A binder for this site has to hold on to a β-strand, whose backbone offers hydrogen bonds while the side chains around it mix greasy, polar and charged surfaces. The target is a Roadblock/LAMTOR2 domain-containing protein from Novosphingobium, and its partner is a 66-residue minibinder.

The target sequence: MWTARLQDFLHDCAASAPSQEHDRIREAWLLFVHEPGLRDGQATRWADLNSSGIEAMLACGAAESAVLALIGPDDTFMLSRGVNGTCLATLVMPDGSEEMIEAATLSLALLAAYVSKLLTGIERRNQEKGVVALPSGARLH

The starting binder: RTFRHPLGDEEVRFVIEDGELTVSDTLPTMRVDESLVLNPLGREVFVARIVDADGNTLLFVAPKPN

Backbone model:
């Protein structure tokens, strides 16, 4: 299932070394453009971006720009780098909650946080289709 | 609309109200740069970049309302 691949990808991003940053960005594009069940404006953005656009940004050393192109202009986020090198990204979810993820670079952290947002959106849509939500996470009304 | 994020051992709060961004005054030497950073996707944003006395950095970005 695409959701399980997305969950694995989230963990891969969070565990990646800085040298793997570009590979994760390429993998993100491929994973996003092949999503068969999510039909919204983001699917159109990923198709329009295509792999040559991603490669051009990576060739210029613009990993952050590549991630911004993937996630689009509609999100609120915070990015921090500590003097110890720790990179954290917070992304605001559609319900107003915040997801914070640590990774080896700012791009990896933001990408991982965005993947977490996609996973949350899938769970929300499943609940709207009447799929039984997990009891421990369910909140009535 | 309050947002929170770590900066070093501290937590910074960002508040957007009435179309204005306010940053909490929790650090003694904090520079907030509200200079326009052109969003490569063309949308206007609230932006703040903070560097504390130790050199920790934080970037806040939020889209402006329509």
């Amino acid at each position: 299932m695409w959701t399980a691949r997305l969950q694995d990808f989230l963990h891969d991003c969070a565990a990646s070394a800085p040298s793997q940053e570009h590979d994760r960005i390429r993998e993100a594009w491929l994973l996003f453009v092949h999503e068969p069940g999510l039909r919204d404006g983001q699917a159109t953005r990923w198709a329009d971006l295509n792999s040559s656009g991603i490669e051009a940004m990576l060739a210029c050393g613009a990993a952050e720009s590549a991630v911004l192109a993937l996630i689009g202009p509609d999100d609120t986020f915070m990015l921090s780098r500590g003097v110890n090198g720790t990179c954290l990204a917070t992304l605001v979810m559609p319900d107003g909650s915040e997801e914070m993820i640590e990774a080896a670079t700012l791009s990896l952290a933001l990408l991982a946080a965005y993947v977490s947002k996609l996973l949350t959106g899938i769970e929300r849509r499943n609940q709207e289709k009447g799929v039984v939500a997990l009891p421990s996470g369910a909140r009535l009304h | 609309r309050t947002f929170r994020h770590p900066l070093g051992d501290e937590e910074v709060r960002f508040v957007i109200e009435d179309g204005e961004l306010t940053v909490s005054d929790t650090l003694p030497t904090m520079r907030v740069d509200e200079s326009l950073v052109l969003n490569p996707l063309g949308r206007e944003v609230f932006v703040a970049r903070i560097v504390d006395a130790d050199g920790n950095t934080l970037l806040f970005v939020a889209p402006k309302p329509n």

Every structure and every change in binding here is computed, not measured. In the starting model, binder residues T57, L59 and V61 pair backbone to backbone with the target's R81, L79 and F77. The binder's first strand reaches across target M78 and its neighbours, and a binder loop lies by target P73. Each design makes one swap in the current lead, the best binder so far, which at first is the starting sequence.

The first design swaps L to K at position 58, in the pairing strand, where leucine rests against target S80. The variant is predicted to engage the target far less strongly than the current lead does. No reliable bound arrangement emerges, perhaps because a charged side chain is costly to bring into this spot.

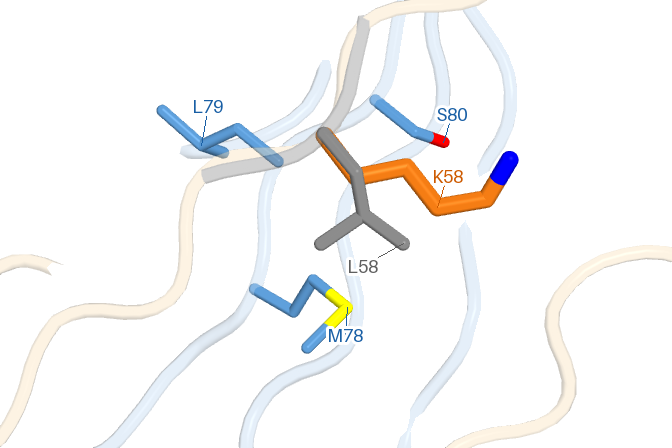
L to K at position 58, with the old side chain gray, the new one orange, and target M78, L79 and S80 blue. Only one of the repeated predictions is pictured each time, with dashes for its possible hydrogen bonds; some don't hold up in repeat predictions, and the text doesn't count them.

The same leucine beside target S80 next becomes an aromatic, L to W at position 58. The computed consequence for complex formation is a large loss. Tryptophan meets target M78 instead, while binder H5 loses its M78 contact and its hydrogen bond to S80. The bulky ring probably crowds the first strand.

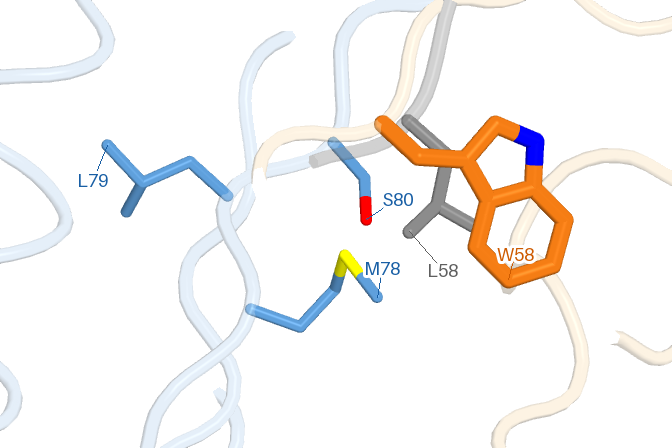
L to W at position 58, with target M78, L79 and S80.

In the first strand, F to Y at position 3 adds a hydroxyl to a ring lying on target T76, M78 and V92. Predicted affinity, set against the current lead, comes out about even. Tyrosine keeps the same partners, suggesting that the ring does the work. Phenylalanine stays.

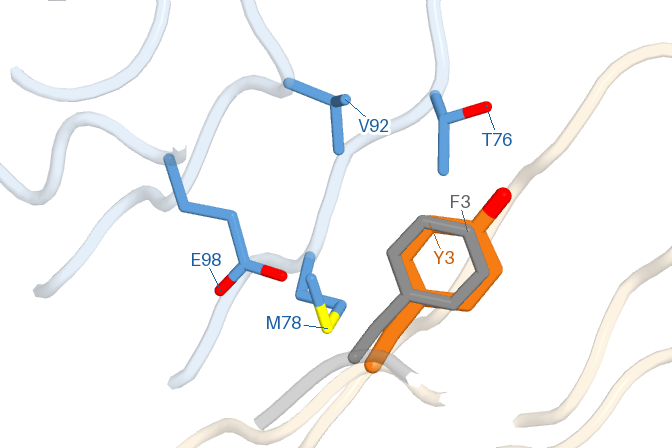
F to Y at position 3, with target T76, M78, V92 and E98.

L to N at position 41 replaces a loop leucine that touches target L68, G72 and P73. This design is expected to bind about as strongly as the current lead. Asparagine makes no lasting contact with the target, so the leucine's contacts seem to contribute little. The swap is not kept.

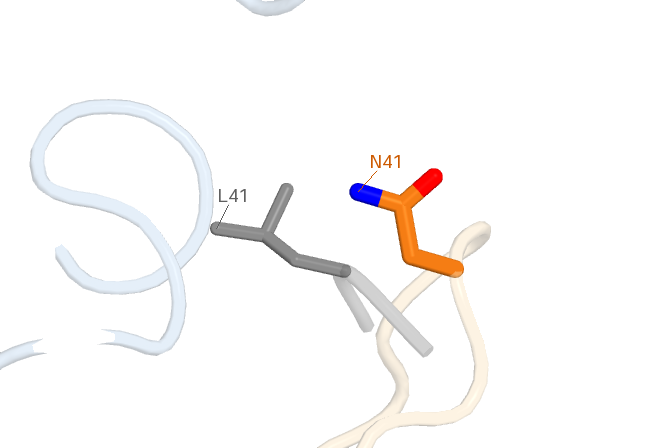
L to N at position 41, with the old binder overlaid on the new pose and no target residue near enough to draw.

F to M at position 3 trades the ring over target T76, M78 and V92 for a flexible chain. The modelled effect on binding is a large loss. Methionine contacts target M78, T90 and E98, and binder H5 gives up M78, L88 and its hydrogen bond to S80. Since tyrosine is tolerated, a flat aromatic ring may be what seats this strand.

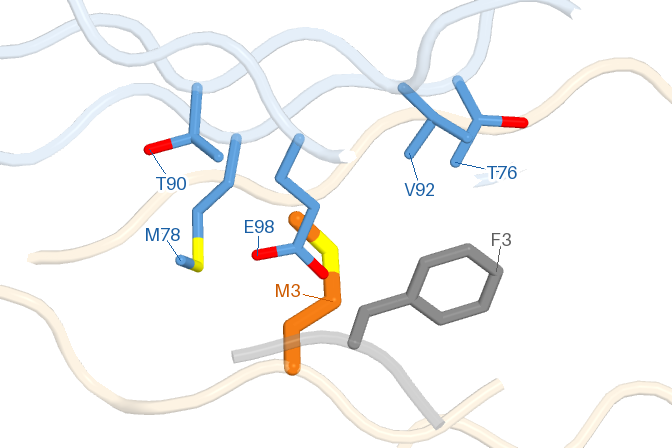
F to M at position 3, with target T76, M78, T90, V92 and E98.

D to E at position 54 lengthens an acidic loop residue that only grazes target V83. Its computed affinity is about level with the current lead's. Glutamate is just as marginal to the interface, which probably explains the indifference, and aspartate remains.

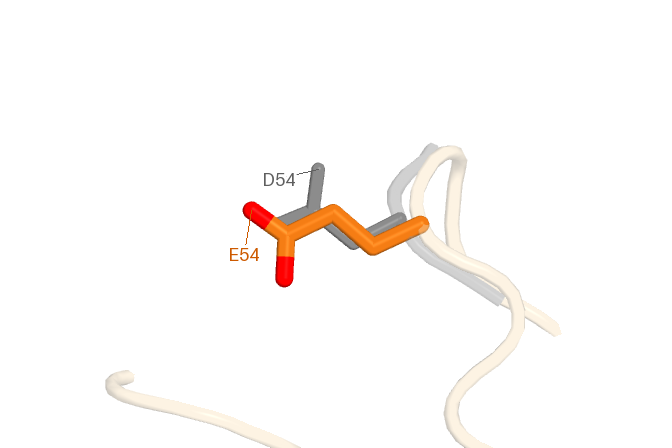
D to E at position 54, with no target residue near enough to draw.

V to N at position 61 alters a residue that both pairs with the backbone of target F77 and leans against it. The variant is predicted to bind far more weakly than the current lead. The model cannot place it with confidence. Asparagine is polar and a poor strand former, so it may undermine packing and pairing together.

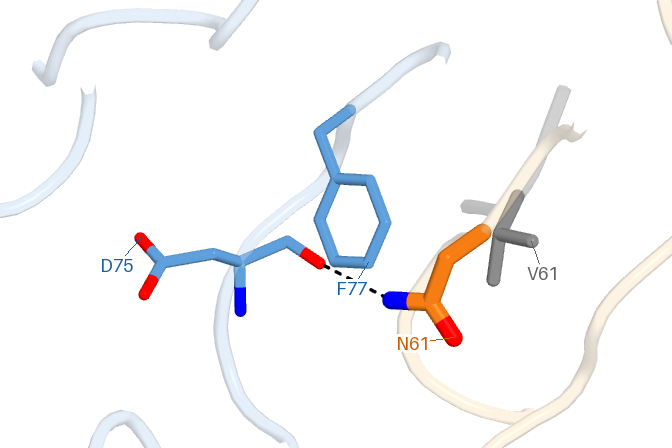
V to N at position 61, with target D75 and F77.

At the end of that strand, P to S at position 63 removes a ring nestled against target D74, D75 and T76. The predicted result for complex formation is a large loss. There is no trustworthy bound structure to inspect, but proline's shape and restricted backbone plausibly hold the strand end in place.

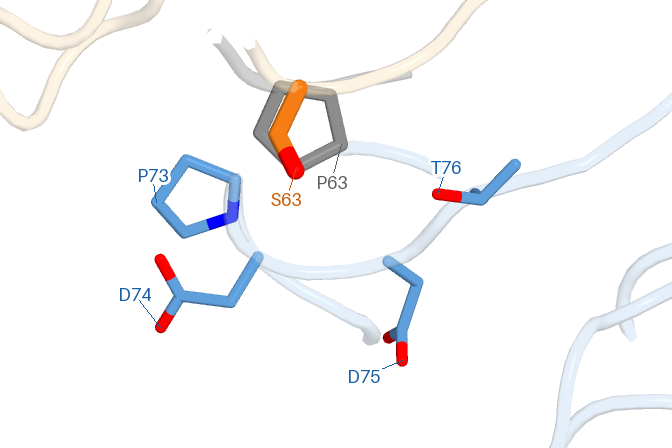
P to S at position 63, overlaid on the earlier design's pose, with target P73, D74, D75 and T76.

L to E at position 58 puts an acid where leucine meets target S80. Its modelled affinity falls far behind the current lead's. As with lysine, no convincing complex forms in the model. With both signs of charge disfavored, leucine's nonpolar character is likely part of what this position needs.

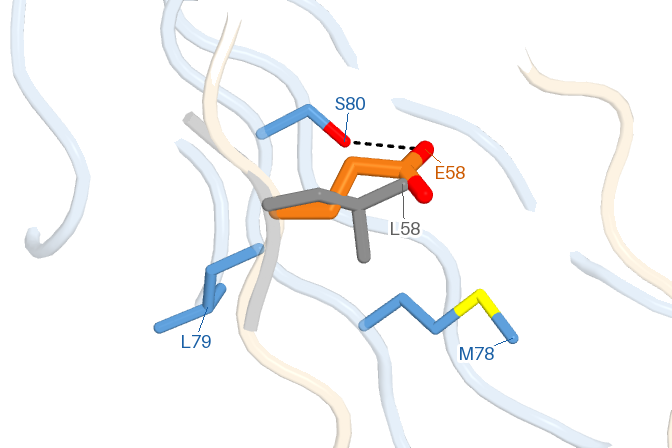
L to E at position 58, with target M78, L79 and S80.

Back in the loop, L to Y at position 41 replaces the leucine beside target L68, G72 and P73. The design is predicted to engage the target about as strongly as the current lead does. Tyrosine touches target R45, G72 and P73 and hydrogen-bonds to the backbone of A69. These contacts apparently bring no net benefit, and leucine stays.

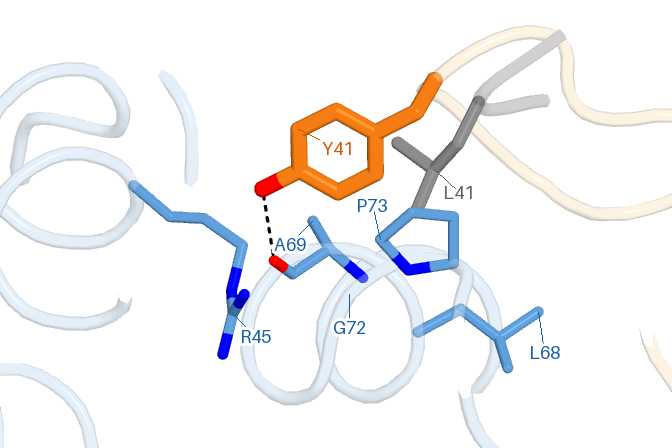
L to Y at position 41, with target R45, L68, A69, G72 and P73.

V to L at position 61 enlarges the hydrophobic side chain against target F77. The computed consequence for binding is little or no difference. Leucine preserves both the backbone pairing and the contact with F77. Read alongside asparagine, this suggests that being nonpolar matters more here than exact shape. Valine is retained.

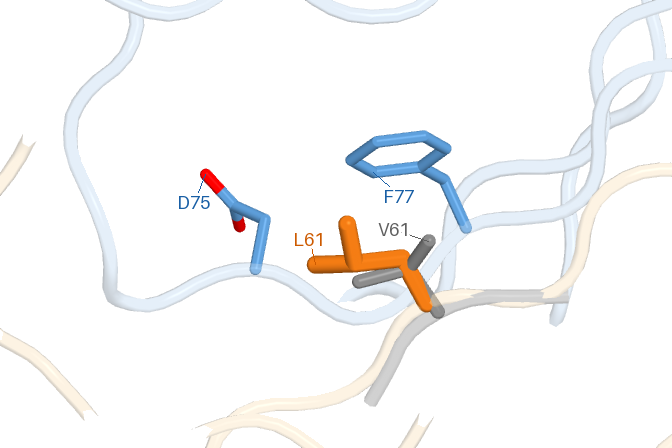
V to L at position 61, with target D75 and F77.

R to Y at position 4 changes a first-strand residue that merely brushes target M78 and E98. Against the current lead, predicted affinity comes out roughly even. Binder Y4 hydrogen-bonds to E98 through its backbone, so the side chain itself may matter little. The swap is set aside.

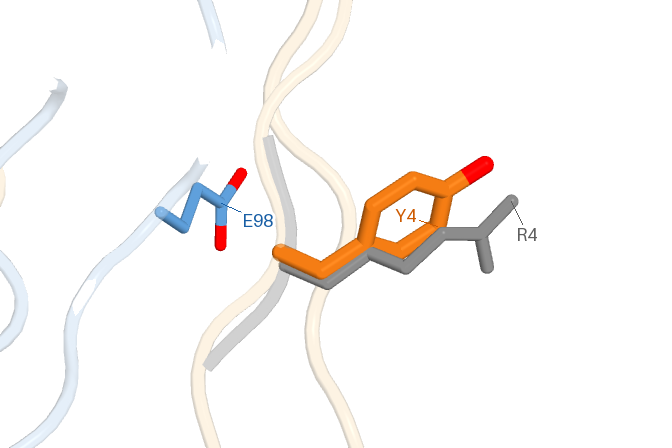
R to Y at position 4, with target E98.

L to R at position 41 brings a long, positive side chain to the spot by target L68, G72 and P73. The variant is predicted to bind more strongly than the current lead, and takes its place. Arginine hydrogen-bonds to the backbone of target A69 and lies against target R45, despite their like charges. Tyrosine reaches both partners without a gain, so these contacts do not explain the improvement.

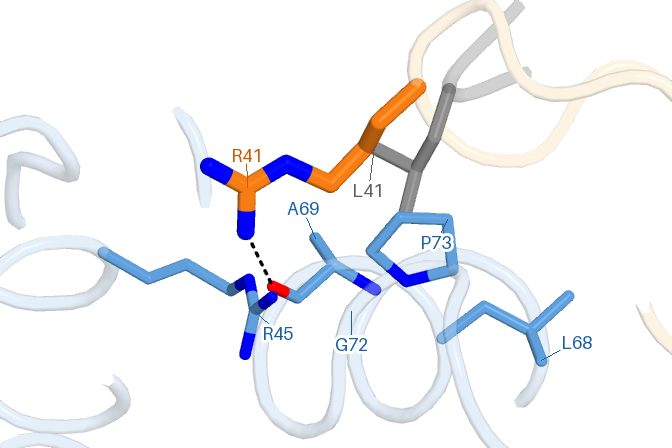
L to R at position 41, with target R45, L68, A69, G72 and P73.

With binder R41 carried forward, L to R at position 58 replaces the leucine on target S80. The modelled effect on complex formation is a large loss. Arginine touches target M78 and S80, while binder F3 loses M78 and binder H5 loses target A89. Its length and charge probably both fit poorly beside the first strand.

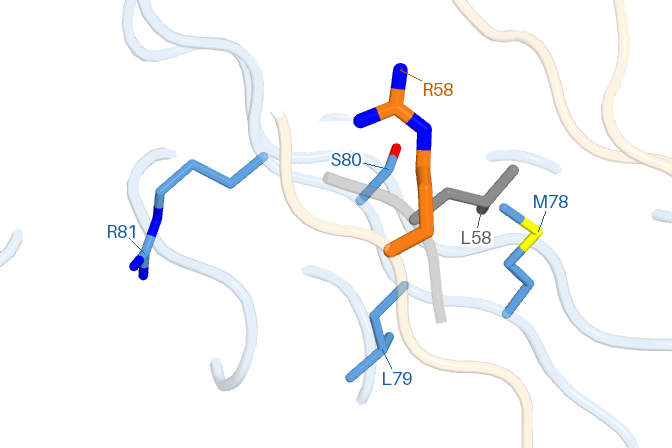
L to R at position 58, with target M78, L79, S80 and R81.

T to S at position 57 takes a methyl group from the residue paired with the backbone of target R81. Its computed affinity comes out behind the current lead's. The backbone hydrogen bond survives, so the contacts offer no explanation. One possibility is that β-branched threonine favors the strand shape more than serine does.

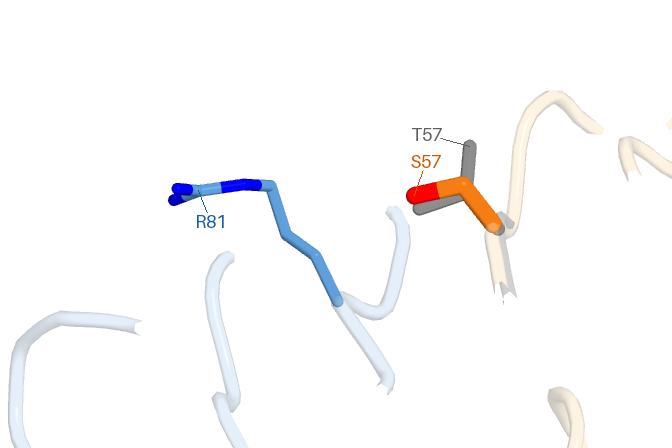
T to S at position 57, with target R81.

P to E at position 40 puts an acid in place of a loop proline that touches target P73. This design is expected to engage the target more strongly than the current lead, and succeeds it. Glutamate keeps the P73 contact and forms a salt bridge with target R45. Binder R41 leaves R45 and takes over the salt bridge to target D74 from binder R43, while binder N39 gains a hydrogen bond to the backbone of P73. Better charge matching across the loop is the likely benefit.

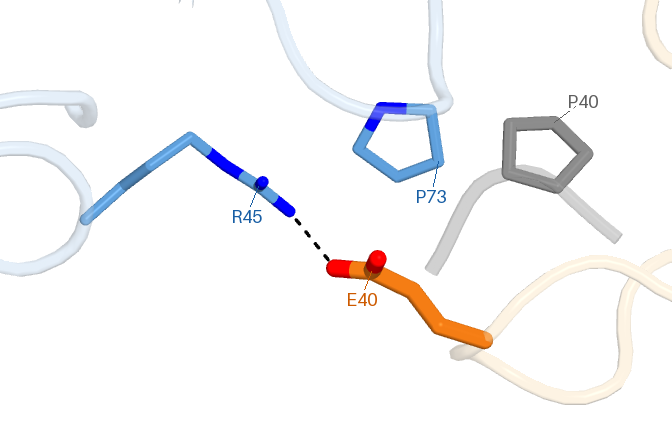
P to E at position 40, with the old binder overlaid on the new pose and target R45 and P73 drawn.

In a binder now carrying E40 and R41, A to E at position 62 replaces a small side chain against target T76. The predicted consequence for binding is a large loss. Glutamate still touches T76, but binder F3 no longer does, and binder E40 loses its salt bridge to target R45. A larger, charged group here may shift how the whole binder sits.

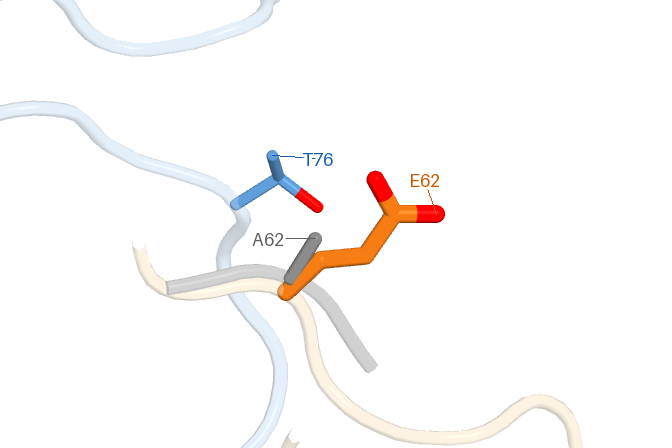
A to E at position 62, with target T76.

L to Y at position 58 sets a phenol ring where leucine contacts target S80. Modelled affinity comes out far behind that of the current lead. Tyrosine reaches target M78 as well as S80, while binder H5 loses target A89 and T90 and binder P6 loses target L88. As with tryptophan and arginine, extra bulk seems to disturb the first strand.

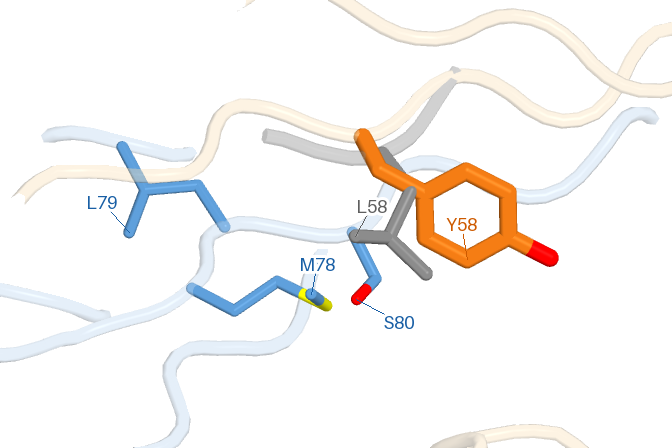
L to Y at position 58, with target M78, L79 and S80.

N to S at position 56 shortens a residue that sits against target G82 and hydrogen-bonds to the backbone of V83. The variant is predicted to bind about as strongly as the current lead. Serine keeps G82 but drops the hydrogen bond. New contacts elsewhere, including a hydrogen bond from the backbone of binder P6 to target S80, may compensate. Asparagine stays.

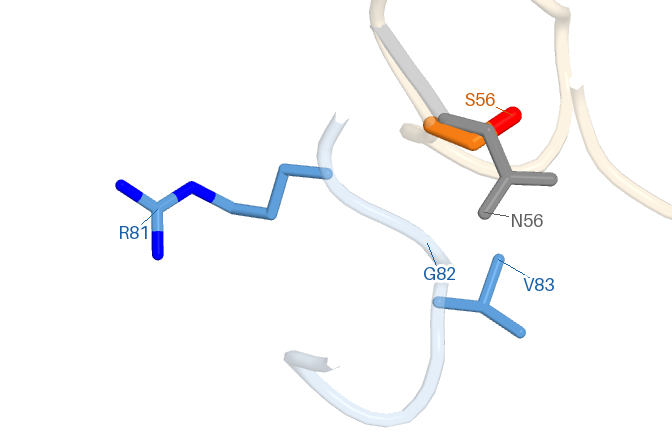
N to S at position 56, with target R81, G82 and V83.

The best design overall carries two swaps, L to R at position 41 and P to E at position 40. It is predicted to bind far better than the starting binder, and its interface is modelled with confidence.

Its sequence: RTFRHPLGDEEVRFVIEDGELTVSDTLPTMRVDESLVLNERGREVFVARIVDADGNTLLFVAPKPN

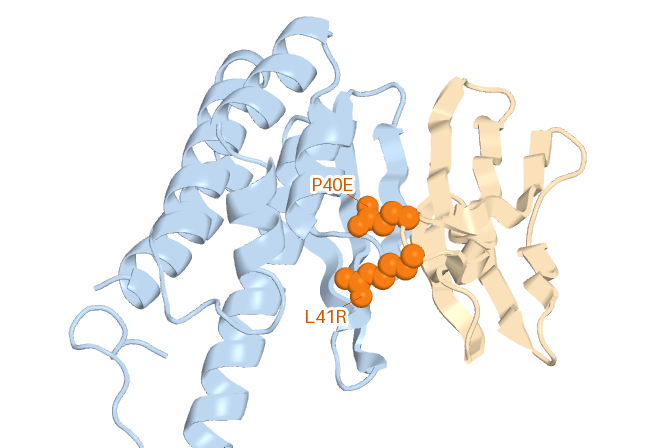
The whole final complex, with the target pale blue, the binder pale orange, and binder E40 and R41 as orange spheres.

The predictions favor a binder that pairs positions 57, 59 and 61 with the target's strand from F77 to R81, and covers the surface around target M78 with F3, H5 and P6. Position 3 appears to need an aromatic ring, F or Y, and position 61 a nonpolar side chain, V or L. Position 58 prefers compact, uncharged leucine to every alternative tried. Threonine is favored at 57, alanine at 62 and proline at 63, although each is compared with only one replacement. Binder H5 is never swapped, so its importance is inferred from its contacts.

The predicted gains come from the loop, where an acid at 40 and an arginine at 41 face the target's R45 and D74, while binder positions 4, 54 and 56 tolerate the swaps tried without benefit. The predictions advise against charge or aromatic bulk at 58, a flexible chain at 3, a polar side chain at 61, a larger acidic one at 62, and serine at 57 or 63.